Mutational analysis of a minibinder against Rap1 GTPase-GDP dissociation stimulator 1

The target was Rap1 GTPase-GDP dissociation stimulator 1 from Clupeocephala, in a sequence that may represent one domain. The site was a helical surface combining aliphatic, aromatic and charged side chains.

Target sequence: MKEKQKAFVMDIKDEGRSAVDLAGGAQIVAEHIKSLYQNTEPENEKLLTVFCGMLMNYSNDNDSLQAQLINMGVIPTLVKLLGIHSHNVALTEMCLIAFGNLAELESSKEQFASTNIAEELVRLFQKQTEHEKKEMIFEVLAPLAENDVIKLQLVEAGLVECLLRWWLRL

Starting minibinder sequence: MMSKREIVRKFLKSLLDEMEKQKAYNEGSEESDKEEEAIEKLKELMEELEEADDNEEAKEVLEKIIDLIKEYFQ

Co-folded model of the target and the binder:
């Protein structure tokens, strides 16, 4: 993780060519995720984890790269990936972080609303037994829920029932 | 770090804010009167939830909240 972040930071420091290199890198990463996301073999899941980590790094606090990734259609692919690989903790956590990063751009909300993200996040929330894991998922849910369509989708997916059952478990 | 009760309150408050926004948009209509009734009921139930002494009291209030939300948002 940190080595790839350091390599990404080093590329940014290279005298203006880093912006073109980052855009090219983001495109390559998105294309690989789109080609590989359905394959659940452990070696492929390791590779997906690397690419999702790179996508997370590209989308971190960078509006231009967030917009590029959104325009390349990664959101529907990542939502499908989350559902397919829900047993893989590292991979799903990287997807969640990427969702939070991409959700910083309001334009992402229409793409999220066009997917079953609400159902997937509620399902994942229900599966977690640890408070910290549930809170991590809520930190993604909350910004998405500022969009009225996604808020309704979350209610329809059973989020209110899910939260209230959690309240009852002292 | 938020407690589970703070998380639940935050989402319920977000729903209440949405209901208030919808009421203001529909001001003067029959729909606005029904929306105001739902808003006041949700506020009351949220207060009852905070005052519940045990899980059976909380469960009864929470089920009423669920029913209200499902009916309102259909």
């Amino acid at each position: 993780m940190k080595e790839k972040q350091k390599a990404f930071v080093m590329d940014i420091k290279d005298e203006g060519r880093s912006a073109v290199d980052l855009a090219g890198g983001a495109q390559i990463v998105a294309e690989h995720i789109k080609s590989l996301y359905q394959n659940t073999e452990p070696e492929n899941e390791k590779l997906l984890t690397v690419f999702c980590g790179m996508l997370m790094n590209y989308s971190n606090d960078n509006d231009s790269l967030q917009a590029q990734l959104i325009n390349m259609g990664v959101i529907p692919t990542l939502v499908k990936l989350l559902g397919i690989h829900s047993h893989n903790v590292a991979l799903t956590e990287m997807c969640l972080i990427a969702f939070g990063n991409l959700a910083e751009l309001e334009s992402s909300k229409e793409q999220f609303a066009s997917t079953n993200i609400a159902e997937e996040l509620v399902r994942l929330f229900q599966k977690q037994t640890e408070h910290e894991k549930k809170e991590m998922i809520f930190e993604v849910l909350a910004p998405l829920a500022e969009n009225d369509v996604i808020k309704l989708q979350l209610v329809e997916a059973g989020l209110v029932e899910c939260l209230l059952r959690w309240w009852l478990r002292l | 770090m938020m407690s589970k009760r703070e998380i639940v309150r935050k989402f319920l408050k977000s729903l209440l804010d949405e209901m208030e926004k919808q009421k203001a948009y529909n001001e003067g209509s029959e729909e606005s009167d029904k929306e105001e009734e739902a808003i006041e009921k949700l506020k009351e139930l949220m207060e009852e939830l905070e005052e519940a002494d045990d899980n059976e009291e909380a469960k009864e209030v929470l089920e009423k909240i669920i029913d209200l939300i499902k009916e309102y948002f259909q």

All structures and binding effects were predictions from computer-generated interfaces, and none was measured. Each variant was compared with the template, the best design up to that point. Mutations and positions up to 74 refer to the binder, and higher numbers to the target.

V8T, in helix 1, was predicted to bind better. Val8 lay against target Leu163 and Trp167. Threonine, similar in shape, kept both contacts and added a hydrogen bond to the Leu163 backbone, while binder Phe11 gained contact with target Lys151. Adding a hydroxyl without extra bulk may have accounted for the gain, and this variant became the template.

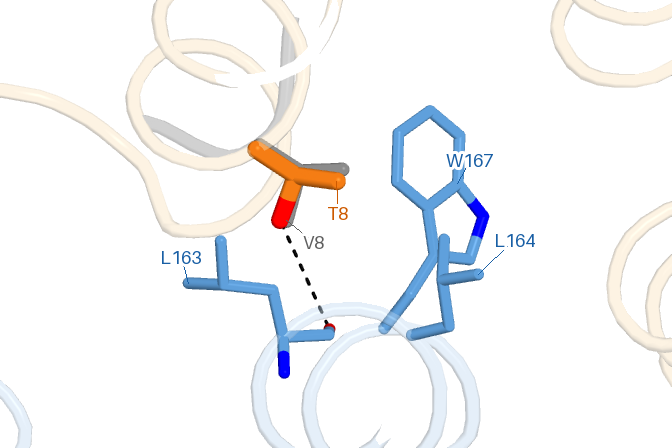
V8T is shown with target Leu163, Leu164 and Trp167, with the old side chain gray, the new one orange and target residues blue. Here and below, any dashes link polar atoms that lie close in one sampled model; the text counts only contacts that most of the models share.

M2L/E18I was expected to hurt and was dropped. In the N-terminal loop, Leu2 preserved the hydrogen bonds from the binder backbone to target His131 and Glu135. In helix 1, Ile18 still touched Asp148 and Lys151 and reached Leu152, but gave up the glutamate's salt bridge with Lys151. Binder Thr8 and Ser14 also lost their hydrogen bonds, so polar losses may have outweighed the added packing.

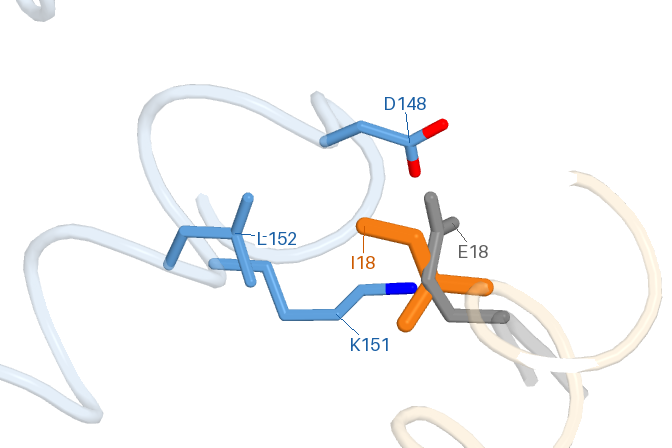
E18I is shown with target Asp148, Lys151 and Leu152.

With L12F, in helix 1, the modelled interface deteriorated. Leu12 had only grazed target Val160 and Leu164, whereas phenylalanine rested against both. However, binder Phe11 lost contact with Val160, Leu15 lost Val155, and the Thr8 hydrogen bond disappeared. The larger ring probably made its contacts at its neighbors' expense, and leucine was retained.

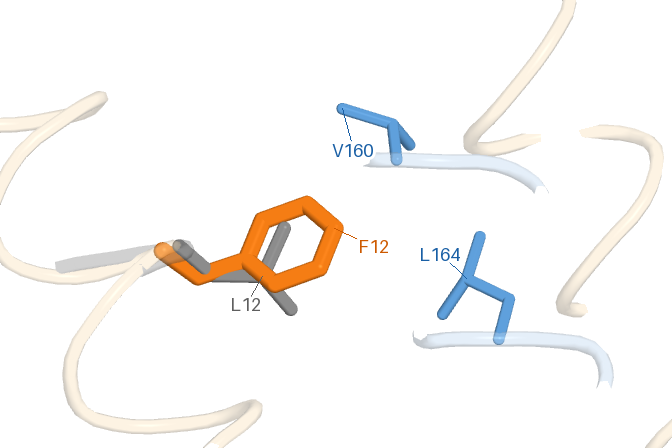
L12F is shown beside target Val160 and Leu164.

K21V/L49R left predicted binding about the same, and the template stood. Valine in helix 1 removed the salt bridge between Lys21 and target Asp148. In helix 2, Arg49 traded leucine's contact with Trp167 for one with Val160 and a salt bridge with Glu161. Gains may have balanced losses, although the binder also sat differently on the target.

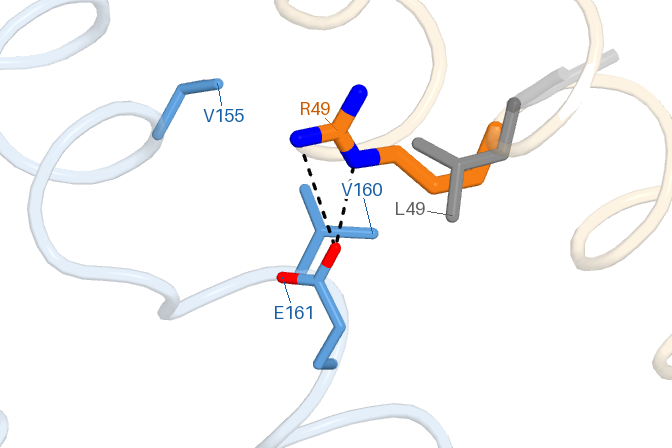
L49R is shown with target Val155, Val160 and Glu161, with the old binder laid onto the new pose.

M2R/I69F was predicted to weaken binding greatly and was discarded. Met2 had bonded through its backbone to target His131 and Glu135, and Ile69 in helix 3 had rested on Val160. The variant could not be placed reliably on the target, so its contacts offered no explanation and neither mutation could be singled out.

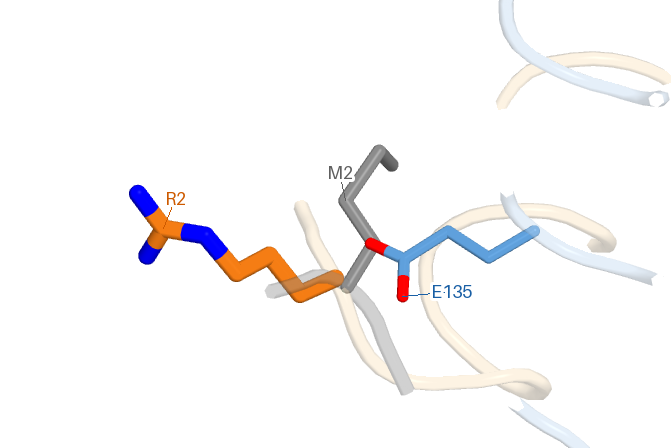
M2R is shown near target Glu135.

M1I/E50L was predicted to bind far worse and was not kept. The first residue shifted from target His131 to Glu135, position 50 in helix 2 lost a marginal contact with Trp167, and binder Phe11 lost Lys151. These small changes did not explain so large a decline.

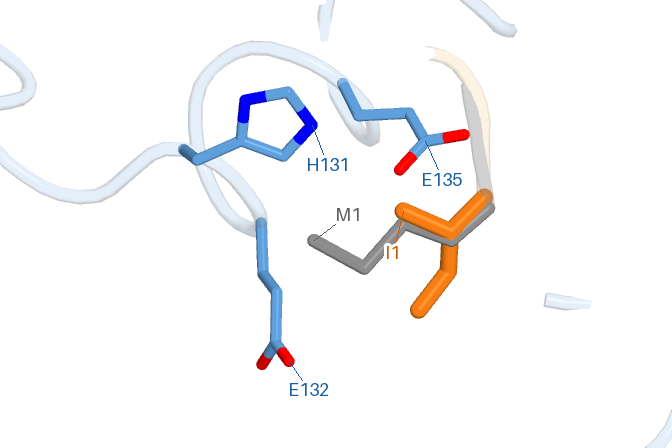
M1I is shown with target His131, Glu132 and Glu135.

I7M/F11V, both in helix 1, was expected to hurt severely and was rejected. Ile7 had lain against target Glu135, Phe138 and Trp166, while Phe11 had spanned Phe138, Lys151, Val155, Leu159, Val160 and Leu163. No dependable binding arrangement emerged. Valine was plausibly too small for this largely hydrophobic patch, although the flexible methionine may have contributed.

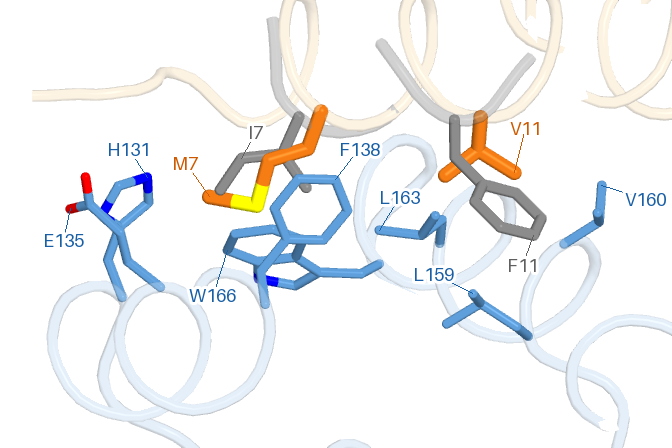
F11V and I7M are shown among target residues including Phe138, Leu159, Leu163 and Trp166.

K4Q/E50L was predicted to bind much worse, leaving the template unchanged. Lys4 in helix 1 had run alongside target Trp166 and Trp167 and hydrogen-bonded to the Trp166 backbone, whereas Glu50 had only brushed Trp167. The variant's placement was uncertain. Losing the positive charge may have mattered, but E50L had now appeared in two strongly unfavorable variants and could also have been responsible.

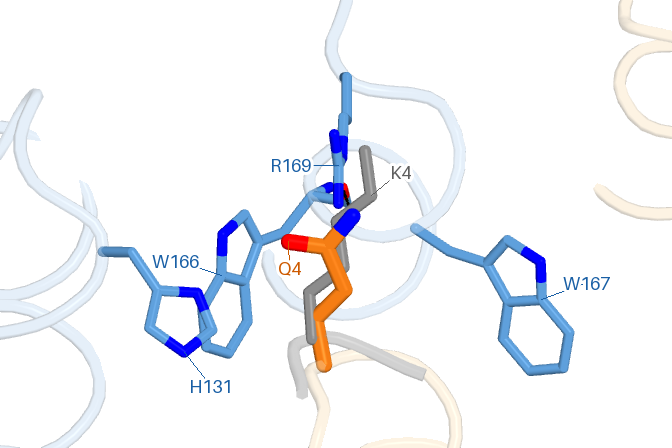
K4Q is shown with target His131, Trp166, Trp167 and Arg169.

With R9W/A58V the modelled interface deteriorated, and neither mutation was kept. Tryptophan at position 9 in helix 1 only skimmed target Trp167, as arginine had. In helix 3, Ala58 had lain at the edge of Leu168, and valine settled against Trp167 instead. Meanwhile binder Leu15 lost contact with Lys151, and Lys70 lost its salt bridge with Glu161, which may have cost more than the valine added.

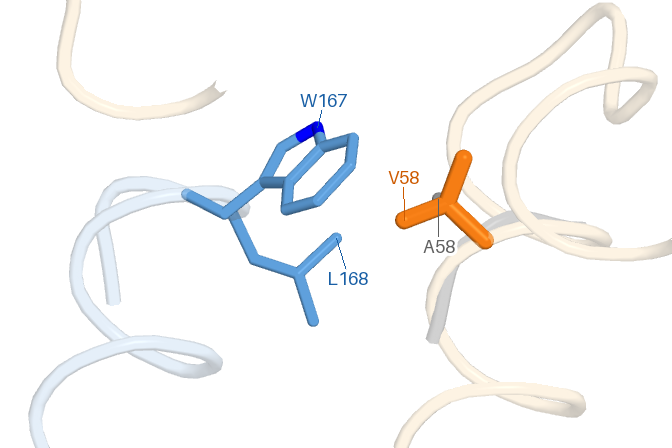
A58V is shown with target Trp167 and Leu168.

F11M was predicted to weaken binding sharply and was dropped. Phe11 had covered the patch around target Phe138, Val155 and Leu163, and with methionine no reliable complex was obtained. As the only mutation, it suggested that hydrophobicity alone was insufficient here and that the broad, rigid ring mattered, consistent with the earlier valine variant.

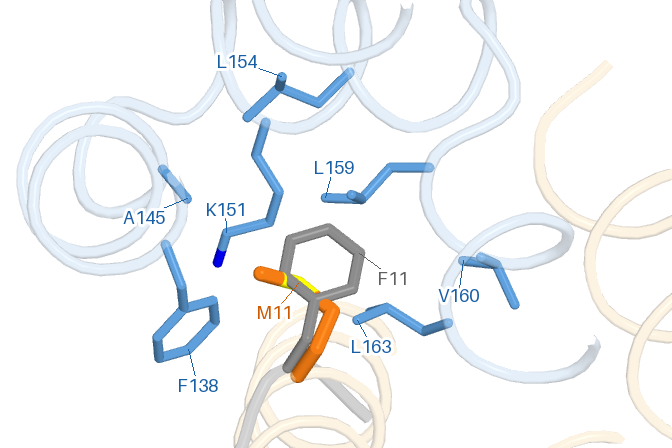
F11M is shown among target residues including Phe138, Leu154, Leu159, Val160 and Leu163.

K4R/I66T was predicted to strengthen binding and became the template. Arg4 stayed against target Trp166 and Trp167 and hydrogen-bonded to the backbone of both, where lysine had bonded only to Trp166. In helix 3, Thr66 kept isoleucine's contact with Glu161 but not with Leu164, and the Thr8 hydrogen bond was lost. Arginine can donate to several carbonyl oxygens at once, a plausible source of the gain, although the two mutations were not tested separately.

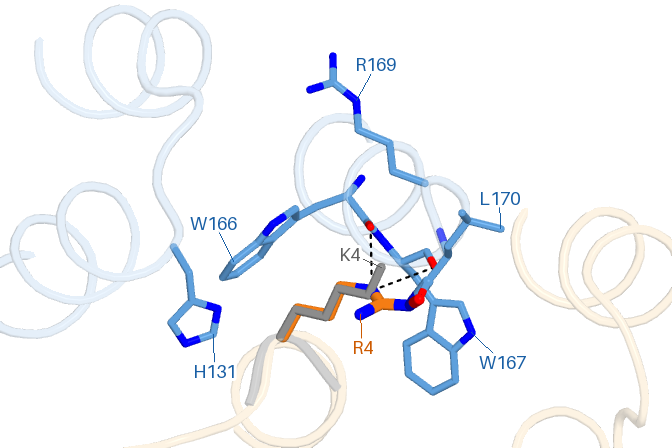
K4R is shown with target His131, Trp166, Trp167, Arg169 and Leu170.

R4V was predicted to bind far worse, so arginine stayed. Valine still touched both target tryptophans and also reached Leu170, but its side chain could form neither hydrogen bond. This single mutation suggested that position 4 needed more than packing, probably a long, positively charged donor able to reach the target backbone.

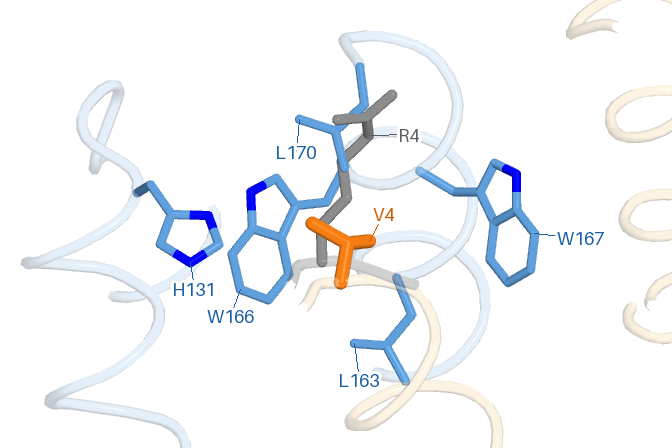
R4V is shown with target His131, Leu163, Trp166, Trp167 and Leu170.

M2Y/S14D was expected to hurt and was set aside. Tyr2 maintained the backbone bonds to target His131 and Glu135, and Thr8 recovered its bond to Leu163. In helix 1, however, Asp14 lost serine's hydrogen bond to Lys151 and hardly met that residue. An opposite charge nearby thus did not guarantee a salt bridge, though the tyrosine may have shared in the decline.

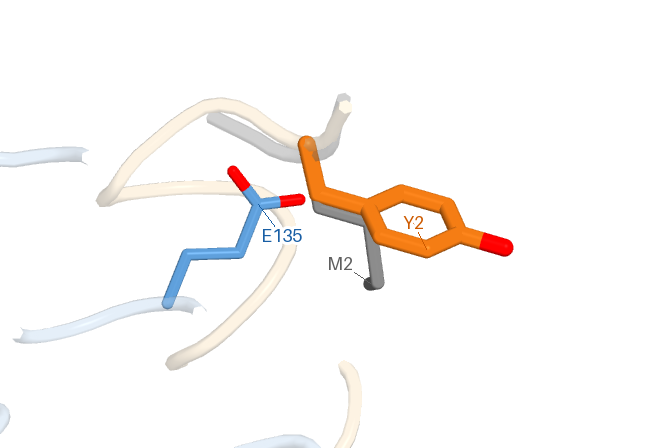
M2Y is shown near target Glu135.

With R5K/E50A the modelled interface improved, and both mutations were carried forward. Lys5 in helix 1 lay against target Trp167 just as arginine had, and position 50 had no persistent contact before or after. The only addition was between binder Thr66 and target Val160, so the contacts explained little. Alanine's preference for helices may have steadied helix 2.

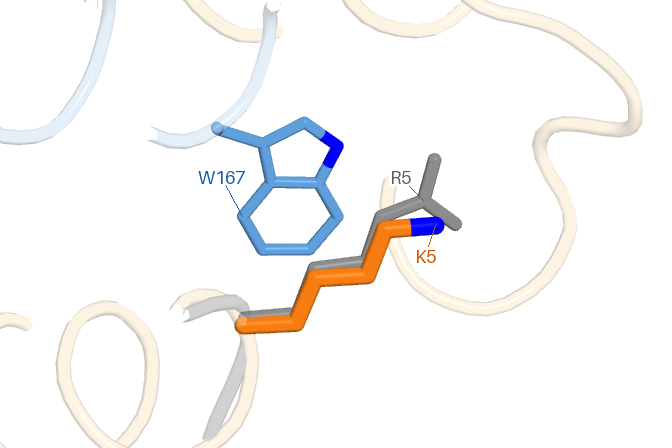
R5K is shown beside target Trp167.

S3T/I7F was predicted to weaken binding greatly and was rejected. Position 3 in the loop lost its slight contact with target His131. Phe7 kept Phe138 but exchanged Glu135 and Trp166 for Ala142 and Leu163. Although binder Arg4, Phe11 and Ser14 gained packing, Met2 lost its backbone hydrogen bonds and Lys10 left Phe138. Either the bulkier ring or the branched threonine may have displaced the N-terminal loop.

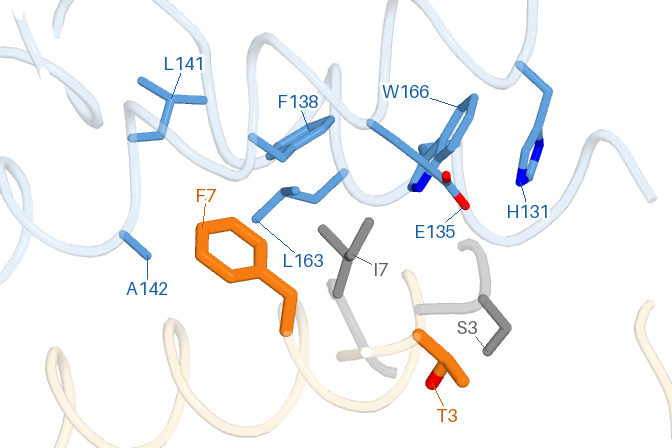
I7F and S3T are shown among target residues including His131, Glu135, Phe138, Ala142 and Leu163.

M1I/R9F left predicted binding essentially unchanged and was not adopted. Position 1 remained marginal to target Glu135, and Phe9 leaned on Trp167 as Arg9 did in this template. Both positions seemed tolerant, which hinted that E50L, more than M1I, had caused their earlier joint decline.

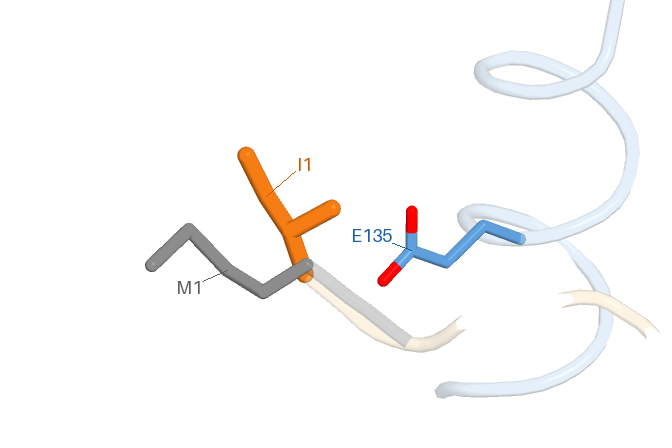
M1I is shown near target Glu135.

E18Y/L62A was expected to help and became the template. Tyr18 gave up the salt bridge with target Lys151, but removed a negative charge beside Asp148 and lay across Asp148, Lys151 and Leu152. In helix 3, Ala62 kept Leu164 while losing Trp167 and Leu168. Elsewhere, Thr8 regained its hydrogen bond, Ile65 met Leu164 and Phe73 met Val155, whereas Arg9 left Trp167 and Thr66 left Val160. Isoleucine at position 18 had reached the same residues as tyrosine in an unfavorable variant, so these contacts did not guarantee a gain. The ring may have fitted better, or the smaller Ala62 may have let helix 3 settle.

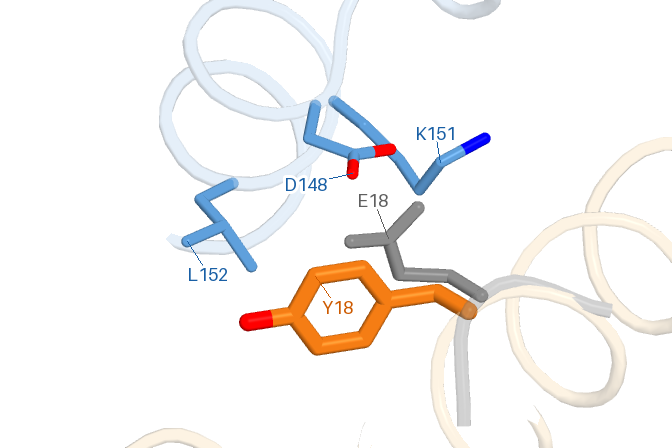
E18Y is shown with target Asp148, Lys151 and Leu152.

This variant was the best overall and carried K4R/R5K/V8T/E18Y/E50A/L62A/I66T. It was predicted to bind far better than the starting design, with a confidently modelled interface.

Final minibinder sequence: MMSRKEITRKFLKSLLDYMEKQKAYNEGSEESDKEEEAIEKLKELMEELAEADDNEEAKEVAEKITDLIKEYFQ

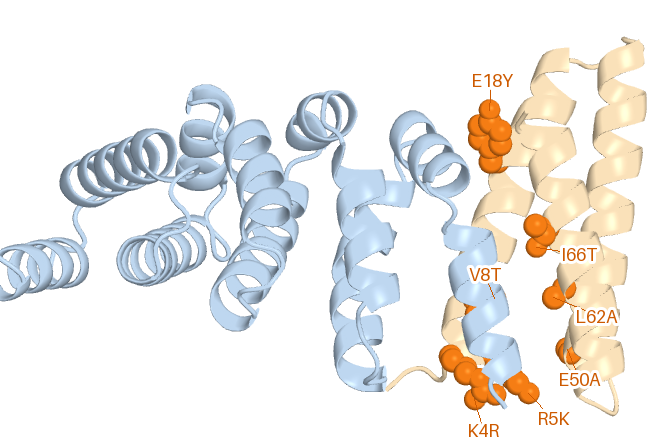
The whole final complex is shown with the target pale blue, the binder pale orange and the side chains that differ from the start as orange spheres.

Overall, the predictions favored an interface carried by binder helix 1. The clearest preferences were phenylalanine at position 11 for the hydrophobic patch around target Val155, Leu159 and Leu163, arginine at 4 for the backbone of Trp166 and Trp167, and threonine at 8 for the backbone of Leu163. The best model also kept Ile7 on Phe138, the Met2 backbone bonded to His131 and Glu135, and salt bridges from Lys21 to Asp148 and Lys70 to Glu161, with Ile65, Ile69 and Phe73 adding hydrophobic cover from helix 3. Lysine at 5, tyrosine at 18, alanine at 50 and 62, and threonine at 66 were favored only in paired mutations. The predictions argued against losing the ring at 11, placing a short nonpolar residue at 4 or adding bulk at 12, and less certainly against replacing Ile7, aspartate at 14 and leucine at 50. Extra packing was generally not favored when it came at the cost of established contacts nearby.